Minibinder substitutions against a Bacteroidota plasmid stabilization protein

The target was a plasmid stabilization protein from an unclassified Bacteroidota, or possibly one domain of it. The site covered an N-terminal strand and two helices joined by a loop.

Target sequence: MRIILRIKAQKSISDIAEYIENNGFPGTALSFIARIEKFTESLVIFPNKYPICRQQKFTKRSYRCAVFESDYIFVFKAVNNQLIIYNIIHSKRLK

Starting binder, 86 residues: MREELRRRVERVLEERGGEGEEDVIDFLREMLDRIVEEMEENPGSFLLYLARLESEEFKAPKESRFQAKIIRLMTKVLEELEEEEQ

In silico complex, binder last:
Amino acid sequence: MRIILRIKAQKSISDIAEYIENNGFPGTALSFIARIEKFTESLVIFPNKYPICRQQKFTKRSYRCAVFESDYIFVFKAVNNQLIIYNIIHSKRLK
Amino acid sequence: MREELRRRVERVLEERGGEGEEDVIDFLREMLDRIVEEMEENPGSFLLYLARLESEEFKAPKESRFQAKIIRLMTKVLEELEEEEQ
């Protein structure tokens, strides 16, 4: 299954890397990307393990929400042998 | 197609390279053929490939400013490629 990062997800990764530069984070910015890669591999293995997002705008499109490291929500869908990640949102902003 | 992608990547790196980023640009230029190959083969997941730059094969410095600049520059490249398709 191929992993596809949509543009909003790409920008979120870049924003987190800037945060790490300014504030520190466990490990380096590239090690954070490596942890994302491992997490997306787990999404590929069993995407239905994760619940459909509770927000109405995501529910109608059957997006799933997965919590990563307590702070981030991956908004994604597995379709046509692709794992499509639409966004990565800080958990406090997901309503 | 790969040659055009290569020229676009080099151009963005040159245009976005500021003072204090010359070492980051030099590092990326040494890796440019591999970068362009990966972008062509896996454009949707390319940012995840950047984790490989910290490996023993590429040995990216562990300084967070260096690594954040790598990610920022390559994200900008991807944005410009997307805008060109419109």

All structures and binding effects here were predicted by computation, not measured in a laboratory. Each step was made on the parent sequence, the best design up to that point, and substitutions were carried forward only where stated. Residues are the binder's unless assigned to the target.

The predicted outcome of the first step, S64H with E79Y, was a large loss of engagement. S64 had rested against target E21, and E79 had formed a salt bridge with target K11, which tyrosine cannot do. The variant could not be placed reliably on the target, so the cause remained uncertain.

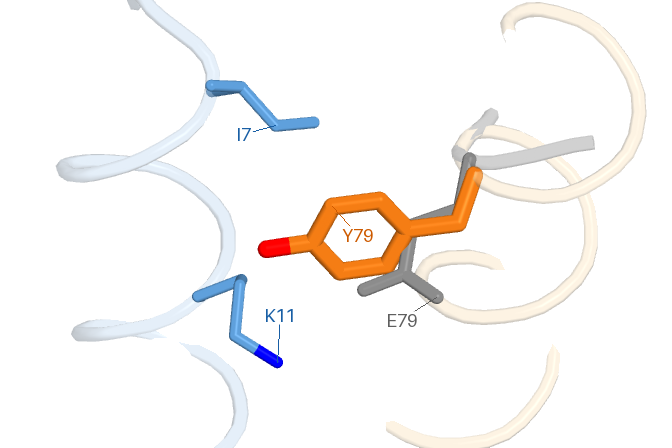
E79Y near target I7 and K11, overlaid on the earlier pose, with the old side chain gray, the new one orange and target residues blue. Only one of the repeated predictions is pictured each time, with dashes for its possible hydrogen bonds; the text counts only contacts that most of the models share.

Introducing L48A and E54L sharply decreased predicted affinity. L48, in helix 3, had lain against target L5 and E37, while loop residue E54 had hydrogen-bonded to target T28. Alanine offers less nonpolar surface and a leucine side chain cannot hydrogen-bond, but without a dependable model of the complex neither could be singled out.

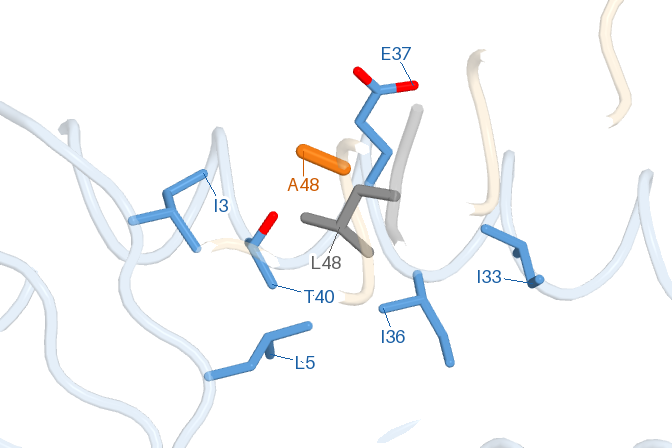
L48A overlaid on the earlier pose, near target L5, I33, I36 and E37.

Swapping in L48F and A68I gave a stronger predicted binder. The ring of F48 kept target L5 and E37 and also reached I33 and I36. In helix 4, A68 had touched only target E21, whereas I68 added A17, E18, A29 and L30. Both larger side chains probably buried more nonpolar surface, though their shares were not separated. This variant became the parent sequence.

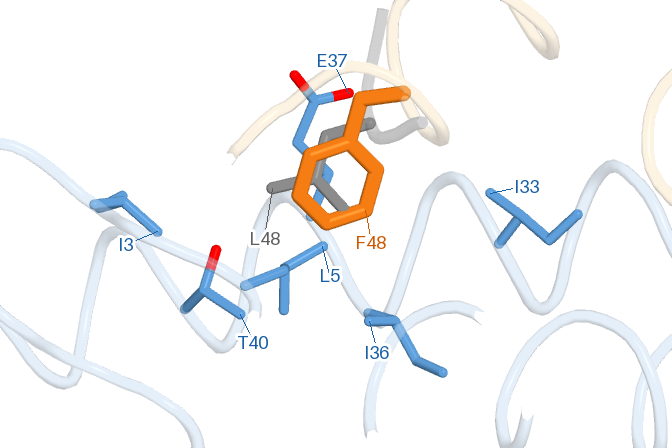
L48F among target L5, I33, I36 and E37.

With F58V, R65Q and I68L, the target was predicted to be held more weakly. Loop position 58 made no lasting contact either way. Q65 touched target E21 but lacked the backbone hydrogen bond seen with R65. L68 lost target A17 and E18, suggesting that leucine fitted this spot less well than β-branched isoleucine.

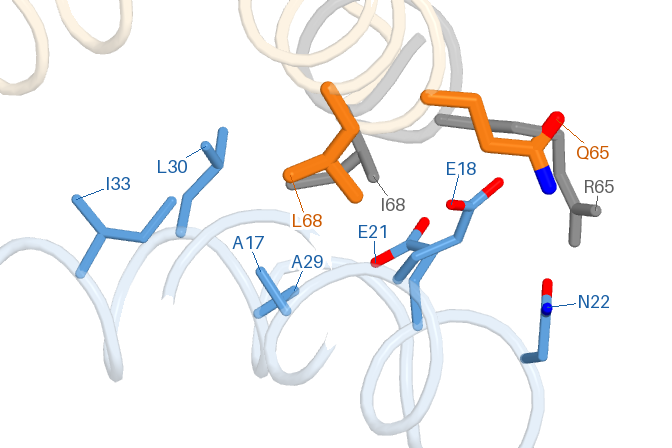
I68L and R65Q near target A17, E18, E21, A29 and L30.

Under the E41I and R72K variant, the computed interaction was essentially unaffected. Position 41, in helix 2, kept its hydrogen bond to target R2, a backbone contact that needs no particular side chain. K72 retained the salt bridge to target E18 and added one to D15, without a net benefit.

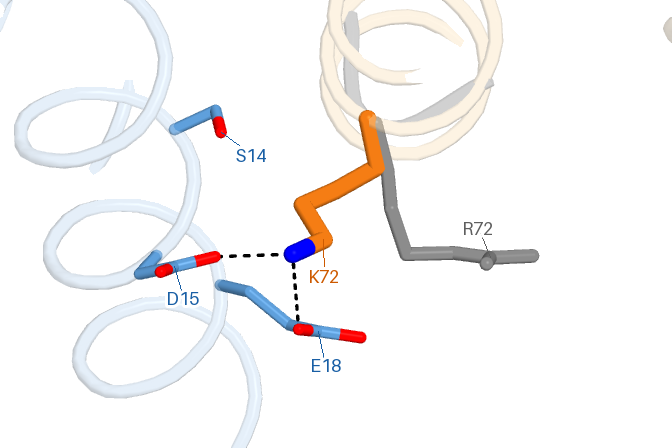
R72K beside target S14, D15 and E18.

Against the target, the S64H, R65Y and I71Q variant was predicted to perform far worse than the parent sequence. S64 had hydrogen-bonded to target E21 and the G27 backbone, whereas H64 merely leaned on P26, G27 and L30. Y65 lost the backbone bond to target E21, and Q71 exchanged target S14 for I33. The missing hydrogen bonds were a plausible cause.

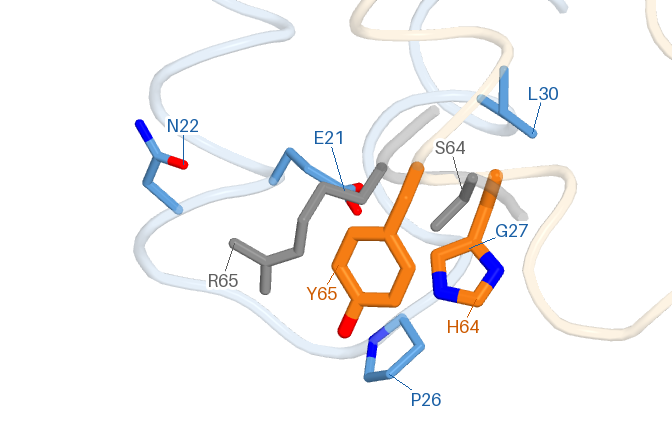
S64H and R65Y near target E21, P26, G27 and L30.

For I71M with E79F, the modelled outcome was a loss. M71 contacted target I33 in place of S14. F79 added target I7 to its contact with K11, but removed a negative charge beside that lysine. The E41 backbone bond to target R2 also disappeared.

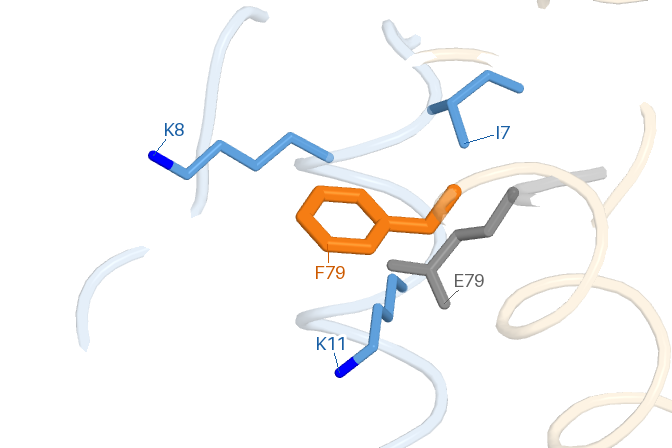
E79F beside target I7, K8 and K11.

Introducing N42Q and L47F left predicted affinity about unchanged. Loop residue N42 had only grazed target R2, and Q42 made no lasting contact. F47 kept target Q10 and I13 and gained L5. Backbone bonds from positions 41, 43, 44 and 47 were lost, perhaps offsetting that gain and new hydrogen bonds from helix 4.

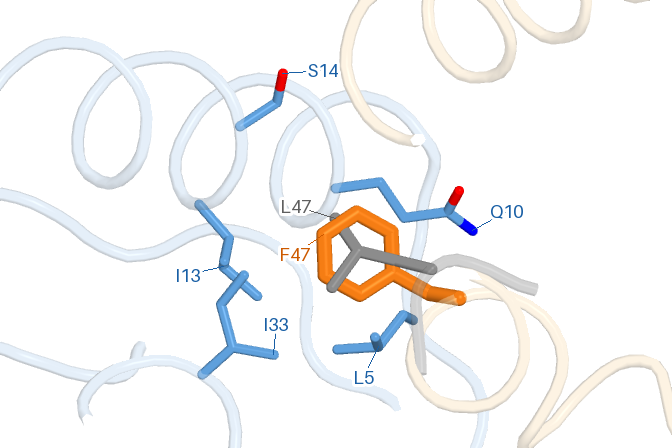
L47F near target L5, Q10 and I13.

Swapping in F48Y and I68R gave a much weaker predicted binder. Y48 hydrogen-bonded to target T40 but lost I33 and I36. R68 kept only target E18 and E21, and the R72 salt bridge to target E18 vanished. Both substitutions put polar groups where hydrophobic contacts had been, which probably cost more than the new bond returned.

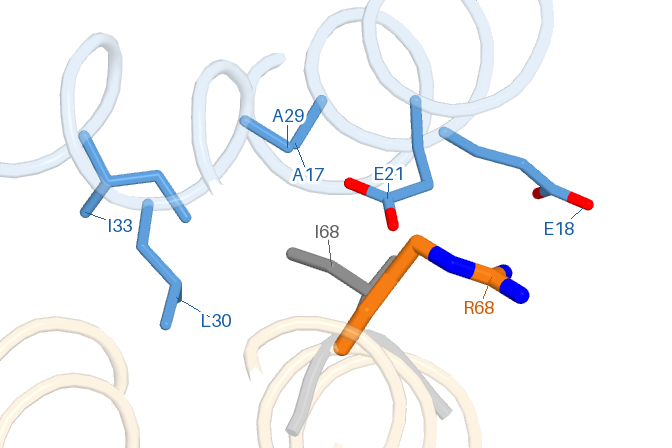
I68R near target A17, E18, E21, A29 and L30.

With R72K, M74G and T75V, the target was predicted to be held more tightly. K72 again bridged to target D15 and E18, despite the like charge of target K11 nearby. V75 gave up threonine's hydrogen bond to target S14 but nestled against Q10, K11 and S14, while L78 and E79 reached target I7. Position 74 had no lasting target contact. Since R72K had been neutral alongside E41I, a closer fit around valine was a plausible, though unisolated, explanation. This variant became the parent sequence.

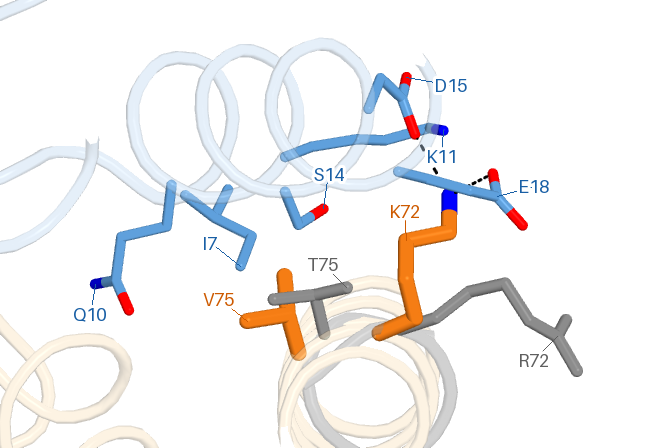
R72K and T75V along target Q10, K11, S14, D15 and E18.

Under the V12L, S45L and E79D variant, the predicted interaction was strongly disfavoured. V12, in helix 1, had made no lasting target contact, loop residue S45 had just brushed target Q10, and E79 had touched target I7 and K11. No trustworthy complex emerged, and the old contacts did not explain the loss.

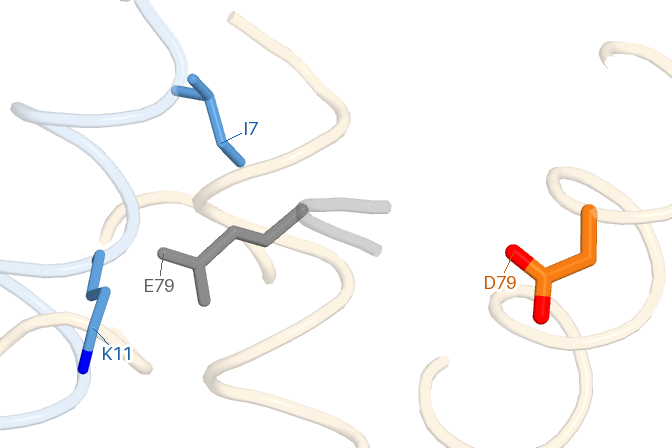
E79D overlaid on the earlier pose, near target I7 and K11.

The L78F and E79D variant performed far worse than the parent sequence in the predictions. F78 shifted from target I7 to Q10, while D79 kept I7 and formed a salt bridge with target K11. Further away, N42 lost its hydrogen bond to target R2 and L47 its backbone bond to target Q10, hinting at a wider disturbance.

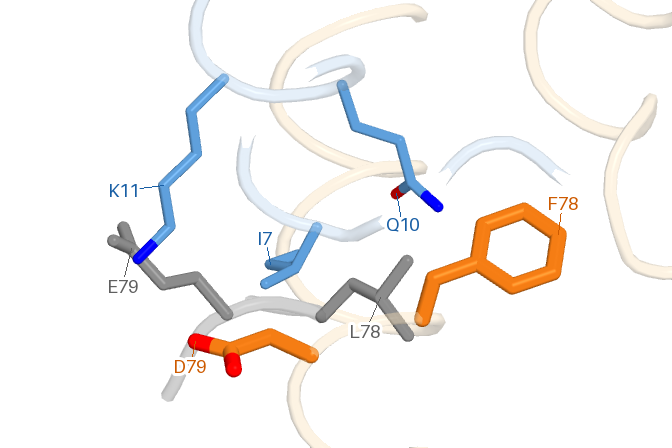
E79D and L78F near target I7, Q10 and K11.

The predicted outcome of F48L with R52I was a large loss. F48 had sat among target L5, I33, I36 and E37, with R52 forming a salt bridge to that glutamate. Neither replacement kept a lasting contact, and backbone bonds from P43 and G44 went too. Removing both ring and charge apparently unseated this part of the binder.

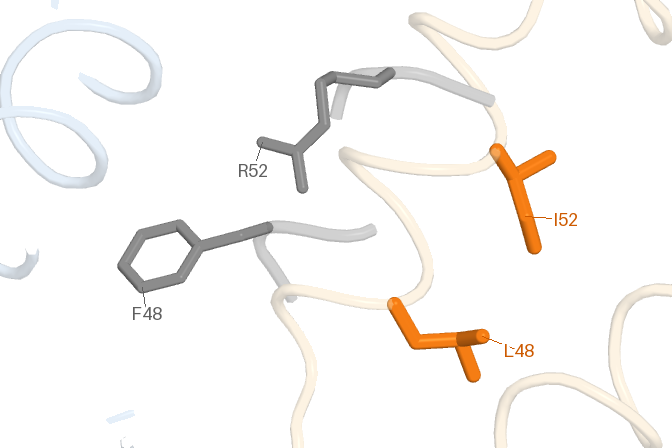
F48L and R52I, with the old binder overlaid on the new pose and no target residue close enough to draw.

Introducing R65K and Q67A made little difference to predicted affinity. K65 preserved both the backbone bond and the packing at target E21, and A67 still touched target L30. The full glutamine side chain therefore seemed dispensable.

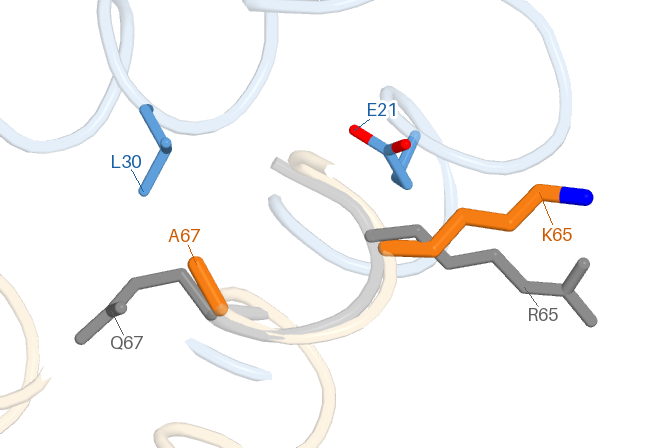
R65K and Q67A beside target E21 and L30.

Swapping in G44L and F48L left a far weaker predicted binder. G44 had made a backbone-to-backbone hydrogen bond with target L5, which L44 replaced with packing against target I4 and L5. Glycine may have allowed a loop shape that leucine could not adopt. L48 retained only target E37, again losing the ring's hydrophobic partners.

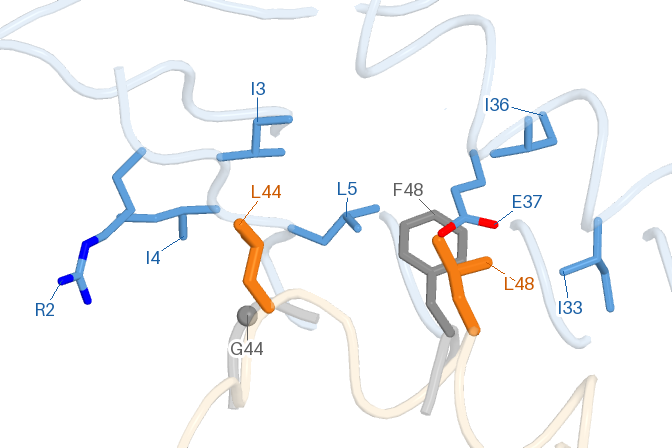
F48L and G44L near target I4, L5, I33, I36 and E37.

With G17A, L78F and L81V, the target was expected to be held about equally tightly. Positions 17 and 81 made no lasting target contact, and F78 stayed on target I7 as leucine had. Phenylalanine was thus tolerated here, with glutamate at position 79.

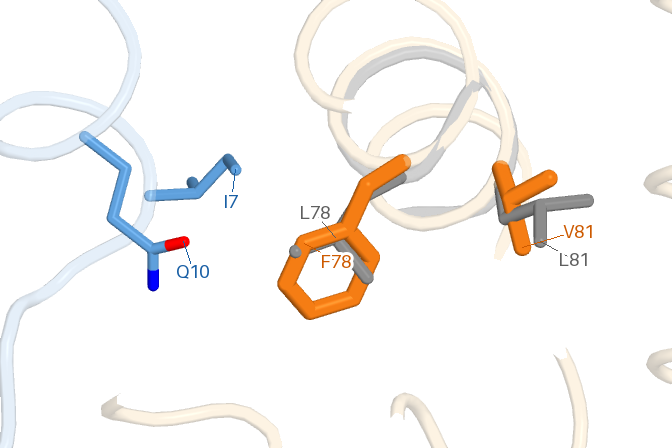
L78F and L81V near target I7 and Q10.

Under the G17A and E79D variant, the predicted interaction was largely unaffected. A17 remained out of contact, while D79 kept target I7 and K11 and formed a salt bridge with the lysine. Because L78F and E79D were each tolerated in separate variants, their earlier joint loss may have arisen from the combination.

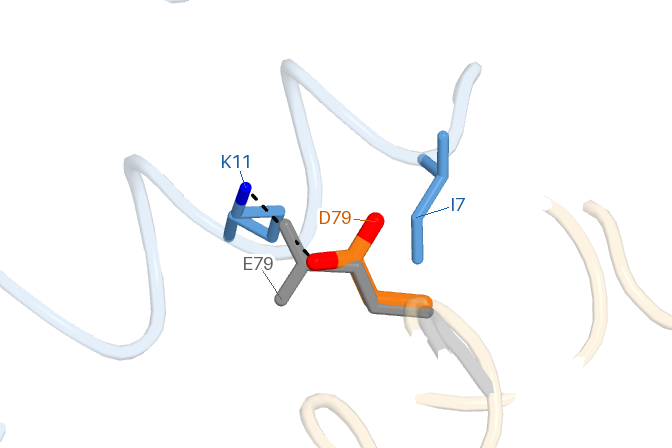
E79D beside target I7 and K11.

The best design overall carried L48F, A68I, R72K, M74G and T75V. It was predicted to bind far better than the starting binder, with a confidently modelled interface.

Final sequence: MREELRRRVERVLEERGGEGEEDVIDFLREMLDRIVEEMEENPGSFLFYLARLESEEFKAPKESRFQIKIIKLGVKVLEELEEEEQ

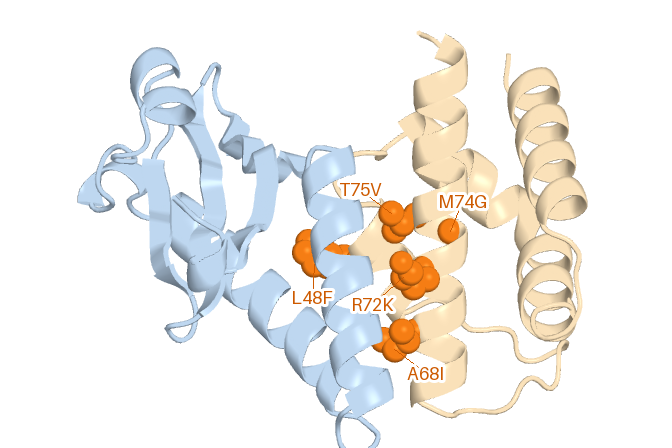
The final complex, with the target pale blue, the binder pale orange and side chains changed from the start as orange spheres.

The predictions favoured two hydrophobic anchors: phenylalanine at binder position 48, against target L5, I33 and I36, and isoleucine at 68, spanning target A17, A29 and L30. Valine at 75 suited the surface around target Q10, K11 and S14. Around these, they favoured glycine at 44 bonded to the target strand, serine at 64 bonded to target E21 and G27, arginine at 52 facing target E37, a positive residue at 72 facing target D15 and E18, and an acidic one at 79 beside target K11.

They disfavoured variants that shrank the ring at 48, made the anchors polar, put leucine at 68, enlarged positions 44 or 64, replaced I71, placed an aromatic at 79, or paired F78 with D79. Each of these positions changed alongside others, so the individual preferences remained inferences.